# Nanobody design against a Bacillota pyridoxamine 5'-phosphate oxidase N-terminal domain-containing protein

Target sequence: MKKVLEVLGSVDVFYLATSVDGKPNVRPFDVHTDFEGKVYLVTKKQKNVYKELKENPYVAVARATGHGYFRIYGQLIEDDRREAREKMYNDNVELCKGKYEVDDETTAVFYFKDATLNLMEHGKDPIVIKF

Starting nanobody (VHH): AVQLQASGGGFVQPGGSLRLSCAASGFDVNDYAMGWFRQAPGKEREFVSAIGKFSVRTYYADSVKGRFTISRDNSKNTVYLQMNSLRAEDTATYYCAAALNNRVKDPGAYDYWGQGTQVTVSS

The site includes two largely helical stretches of the target, Lys2 to Ser10 and Lys87 to Leu95, along with loop residues Val11, Asp12, Asp30 and His32. Numbering is sequential along each chain and follows no antibody scheme. All structures and binding outcomes here are predicted rather than measured. Each trial alters the working design, meaning the best design so far.

## Trial 1: F54Y and Y59R

Both swaps are in CDR2. The starting nanobody has no reliable placement on the target, so its Phe54 and Tyr59 have no assignable contacts. For this variant, we'd expect binding to be weaker than the starting design's.

The variant cannot be placed reliably either, leaving no contacts to explain the drop. Neither swap is kept.

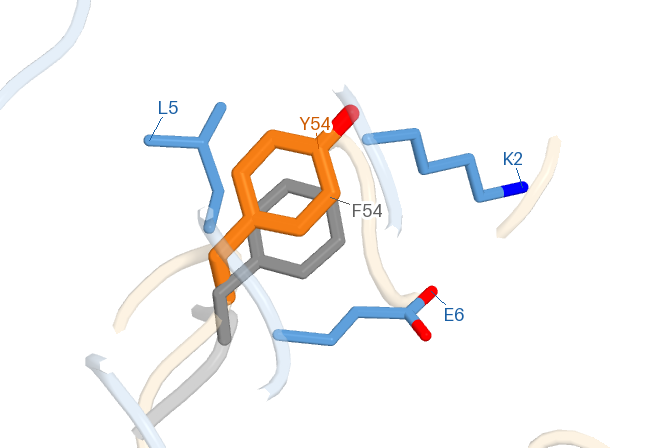
F54Y, with the old side chain in gray, the new one in orange and target Lys2, Leu5 and Glu6 in blue. Each close-up shows one of several predicted models, with close polar atoms joined by dashes; the text counts only contacts that most of the models share.

## Trial 2: F54Y and R103Y

F54Y is now paired with a swap at Arg103 in CDR3, whose contacts are also unknown. Set against the starting design, the variant's predicted binding is judged worse.

Again no dependable binding mode emerges to suggest a cause, and the starting design stays.

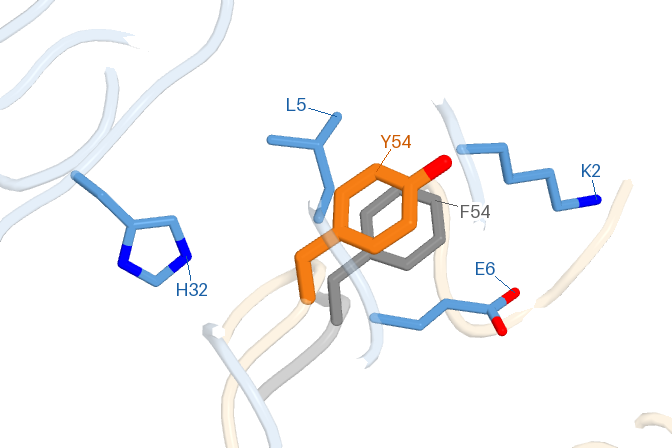
F54Y with target Lys2, Leu5, Glu6 and His32.

## Trial 3: G52L and F54Y

Here F54Y comes with a swap at nearby Gly52 in CDR2, likewise without known contacts. Predicted binding after these swaps is stronger.

The nanobody now takes a defined position, with its Tyr54 lying against target Lys2, Leu5 and Glu6. Binder Leu52 makes no lasting contact, so it may act by restricting a loop that glycine leaves flexible. Tyr54 also appears in two losing variants, which suggests that its context matters, but neither swap is tested alone. Both are carried forward.

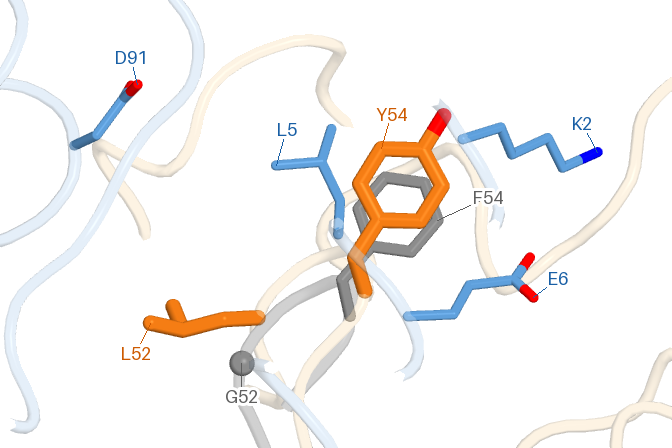
F54Y and G52L with target Lys2, Leu5, Glu6 and Asp91.

## Trial 4: Y54K

Lysine replaces the CDR2 tyrosine that rests on target Lys2, Leu5 and Glu6. Should the binder carry Y54K, its affinity is predicted to fall.

The complex loses its defined arrangement. A thin, charged side chain probably cannot cover this helix face as a ring does, and it may be repelled by target Lys2. The working design keeps Tyr54.

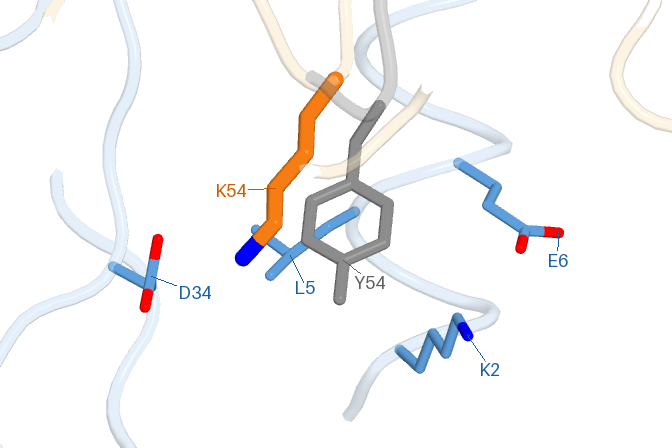
Y54K with target Lys2, Leu5, Glu6 and Asp34.

## Trial 5: N102G

Asn102 in CDR3 sits against target Asp91. For the N102G variant, we'd expect binding to be stronger than the working design's.

Binder Gly102 forms a main-chain hydrogen bond with the backbone of target Asn90. Elsewhere, binder Lys53 gains a salt bridge to target Asp91, and binder Arg57 meets target Asp12. Removing the side chain likely lets CDR3 bend closer to the helix and opens access to the aspartate. The swap is kept.

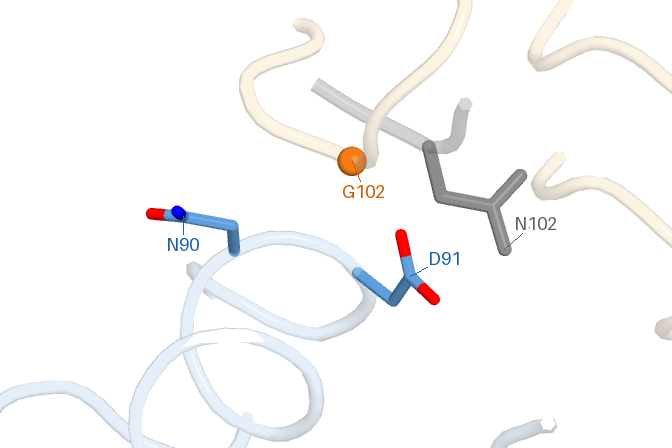
N102G with target Asn90 and Asp91.

## Trial 6: D31G, Y54R and V104K

Asp31 in CDR1 forms a salt bridge with target Lys2, Tyr54 in CDR2 covers target Lys2, Leu5 and Glu6, and Val104 in CDR3 grazes target Glu94. Compared with the working design, this variant's computed binding is judged far worse.

No reliable placement remains. Losing both a salt bridge and a ring around target Lys2 is a plausible cause, though the three effects cannot be separated. All three swaps are dropped.

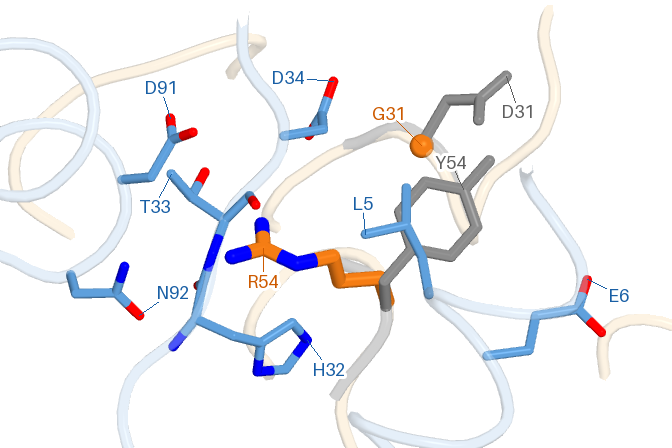
Y54R and D31G, laid onto the earlier design's pose, with target residues including Leu5, Glu6, His32 and Asp91.

## Trial 7: K105R

Lys105 in CDR3 lies against target Glu94 and forms a salt bridge with it. Modelled binding after K105R is stronger.

Binder Arg105 retains both interactions, and binder Asn30 gains a hydrogen bond to target Glu6. Arginine's broad guanidinium group may pair with the carboxylate more favorably, although the unchanged local contacts do not establish this. Arg105 joins the working design.

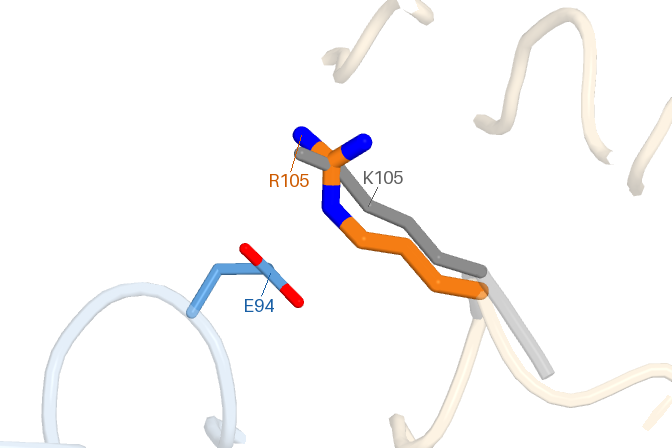
K105R with target Glu94.

## Trial 8: R103Y

Arg103 in CDR3 hydrogen-bonds to target Asn90 and leans on target Val93. Should the binder carry R103Y, its affinity is predicted to fall sharply.

The nanobody no longer settles in a clear position. In this design the loop may be unable to seat a rigid ring in place of the flexible arginine, but there are no contacts to confirm that. The swap is not kept.

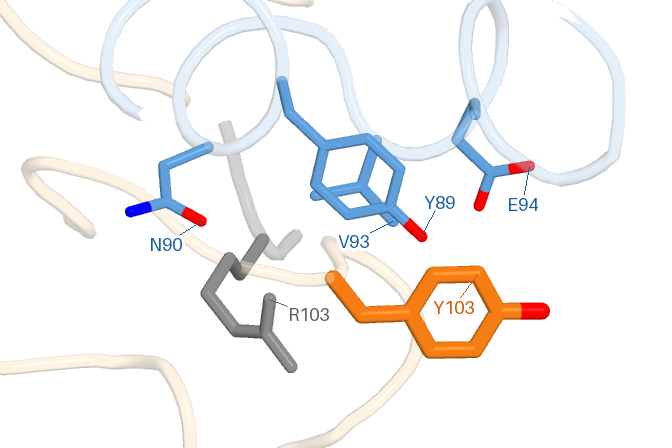
R103Y with target Tyr89, Asn90, Val93 and Glu94.

## Trial 9: V56I

Val56 in CDR2 shares a backbone hydrogen bond with target Gly9 and nestles against target Ser10 and Val11. For the V56I variant, we'd expect binding to be stronger than the working design's.

Binder Ile56 has the same partners. Isoleucine keeps valine's branching and adds one carbon, so it probably fills the space more fully without disturbing the backbone bond. It is carried forward.

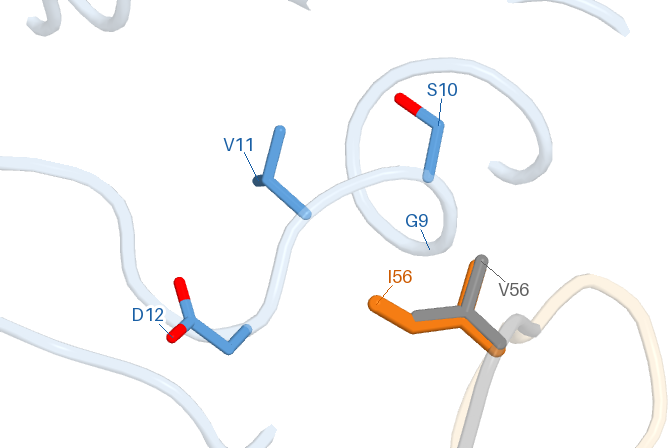
V56I with target Gly9, Ser10, Val11 and Asp12.

## Trial 10: K53Q, Y54V and I56F

All three swaps fall in CDR2. Binder Lys53 pairs with target Asp91, close to the like charge of target Lys87. Binder Tyr54 covers the target's first helix, and binder Ile56 meets target Gly9 to Val11. Against the working design, the variant's predicted binding is judged far worse.

Its placement becomes uncertain. The lost charge, the lost tyrosine ring and a bulkier residue at position 56 could each contribute. None of the swaps is kept.

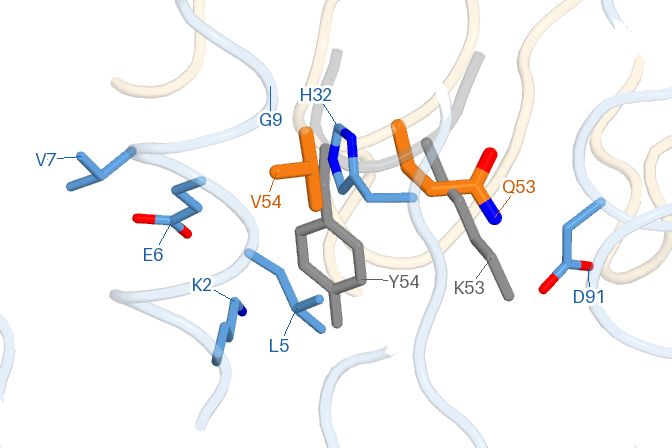
Y54V and K53Q, laid onto the earlier design's pose, with target residues including Lys2, Leu5, Glu6 and Asp91.

## Trial 11: N30I, L100S and V104I

Asn30 in CDR1 hydrogen-bonds to target Glu6. In CDR3, Leu100 only brushes target Asp91, and Val104 now has no consistent contact. Predicted binding after these swaps is stronger.

Binder Ile104 rests on target Glu94, while binder Ile30 just reaches target Lys2 and Glu6, and binder Ser100 grazes target Asp91. CDR2 also gains contacts: its Lys53 presses against target Asp91, its Tyr54 makes a backbone hydrogen bond with target His32, and its Ile56 extends to target Asp12. Binder Arg57 loses a salt bridge to target Asp30, and binder Arg103 eases away from target Val93.

The spread of changes suggests a small shift of the whole interface, for which no single swap can be credited. All three are kept.

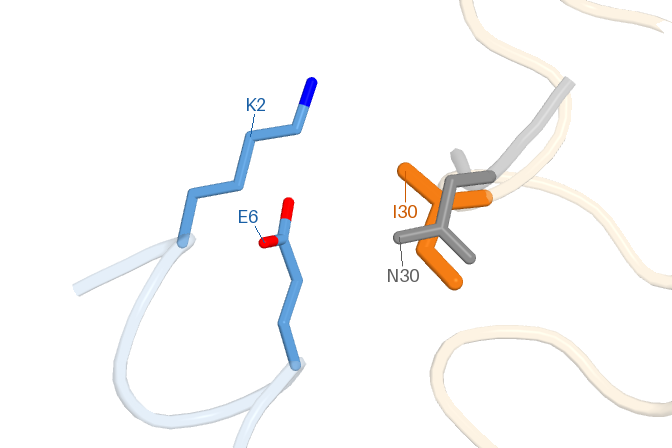
N30I with target Lys2 and Glu6.

## Trial 12: D31Q, I56D and Y59A

Asp31 in CDR1 pairs with target Lys2. In CDR2, Ile56 lies along target Gly9 to Asp12, and Tyr59 rests on target Glu94. Should the binder carry these swaps, its affinity is expected to fall steeply.

No defined complex results. The swaps remove a salt bridge and a ring and would bring a negative charge near target Asp12, any of which could be costly. The working design is unchanged.

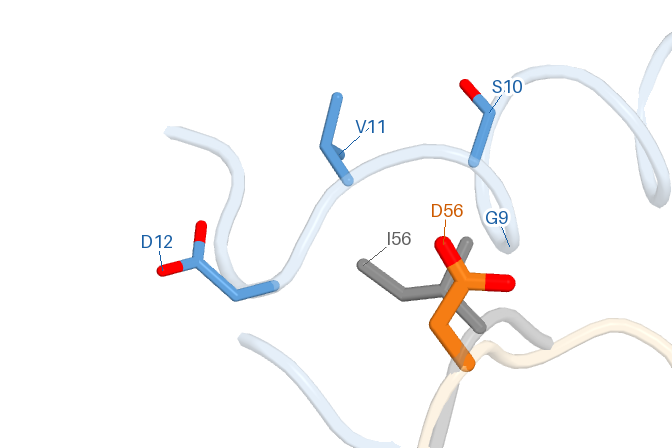
I56D with target Gly9, Ser10, Val11 and Asp12.

## Trial 13: A33S and R103Y

Ala33 in CDR1 has no lasting target contact, and Arg103 in CDR3 now only skims target Asn90 and Val93. For this variant, we'd expect binding to be stronger than the working design's.

Binder Tyr103 hydrogen-bonds to target Asn90 and lies across both that residue and Val93. Binder Ser33 makes no steady contact, and binder Asn101 loses its close fit with target Asn90.

R103Y alone is strongly disfavored in trial 8, where it displaces a well-engaged arginine. The swaps kept since then may have made room for the ring, or Ser33 may help indirectly; the trials do not distinguish these explanations. Both swaps are carried forward.

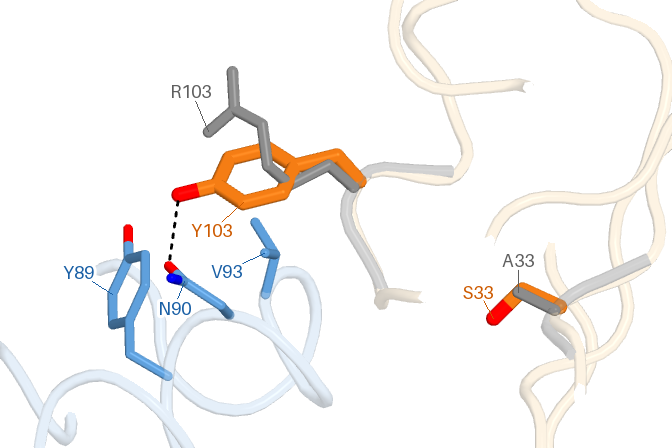
R103Y and A33S with target Tyr89, Asn90 and Val93.

## Trial 14: I56T and R57D

In CDR2, Ile56 contacts target Gly9 to Asp12, while Arg57 hydrogen-bonds to the backbone of target Asp12 and leans on target Leu95. Compared with the working design, the variant's modelled binding is judged far worse.

The nanobody can no longer be placed with confidence. Threonine offers less nonpolar surface, and aspartate may be repelled by target Asp12 and Asp30, so either swap could be responsible. Both are dropped.

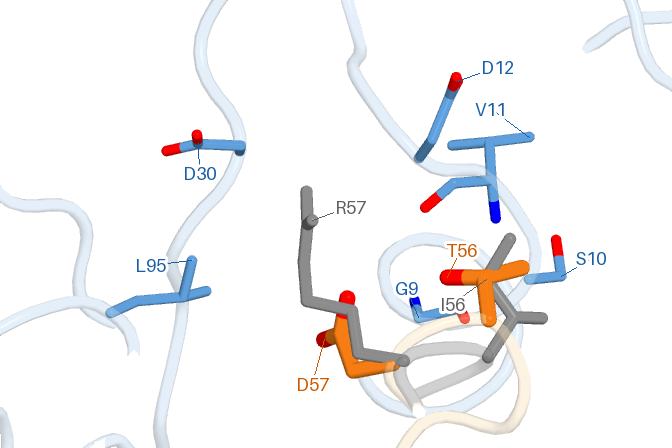
R57D and I56T, laid onto the earlier design's pose, with target Gly9 to Asp12, Asp30 and Leu95.

## Trial 15: N101I

Asn101 in CDR3 makes only glancing contact with target Asn90 and Asp91. Predicted binding after N101I is weaker.

Binder Ile101 touches the same residues just as lightly, so the contacts do not explain the loss. A nonpolar side chain may be less suited to these polar neighbors. The working design keeps Asn101.

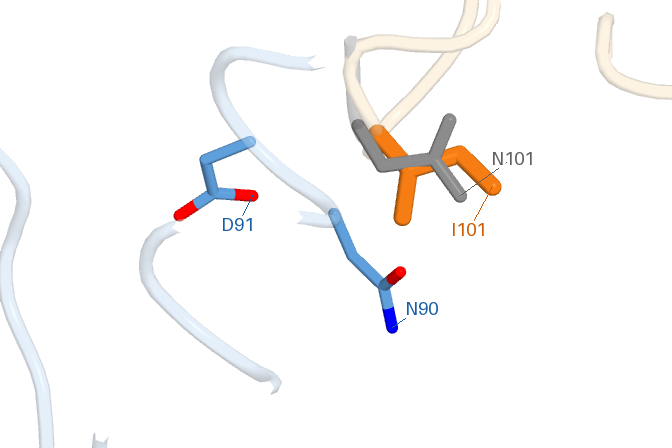
N101I with target Asn90 and Asp91.

## The final design

The best design comes from trial 13 and carries N30I, A33S, G52L, F54Y, V56I, L100S, N102G, R103Y, V104I and K105R. It is predicted to bind far better than the starting nanobody, with a confidently modelled interface.

Final sequence: AVQLQASGGGFVQPGGSLRLSCAASGFDVIDYSMGWFRQAPGKEREFVSAILKYSIRTYYADSVKGRFTISRDNSKNTVYLQMNSLRAEDTATYYCAAASNGYIRDPGAYDYWGQGTQVTVSS

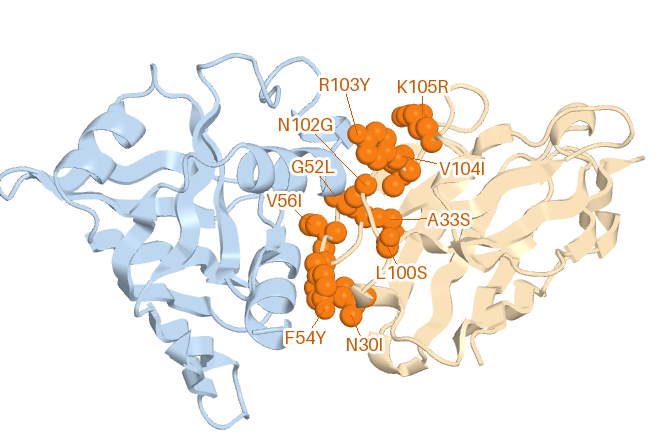
The final complex, with the target in pale blue, the binder in pale orange and side chains that differ from the start as orange spheres.

## What this target wants from a binder

In CDR2, the predictions favor an aromatic Tyr54 over target Lys2, Leu5 and Glu6, and a branched, nonpolar Ile56 along target Gly9 to Asp12. Positive side chains flank them: binder Lys53 pairs with target Asp91, and binder Arg57 reaches target Asp12 and Leu95.

In CDR3, they favor Gly102 for its backbone bond to target Asn90 and, in the final context, Tyr103 over target Asn90 and Val93. Target Glu94 is surrounded by binder Tyr59, Ile104 and Arg105, with arginine preferred to lysine. In CDR1, acidic Asp28 and Asp31 both pair with target Lys2.

The predictions disfavor lysine at binder position 54 and isoleucine at 101. They also argue against removing the salt bridges, making position 56 polar or much bulkier, or placing an acid at 57, though that evidence comes only from combined swaps.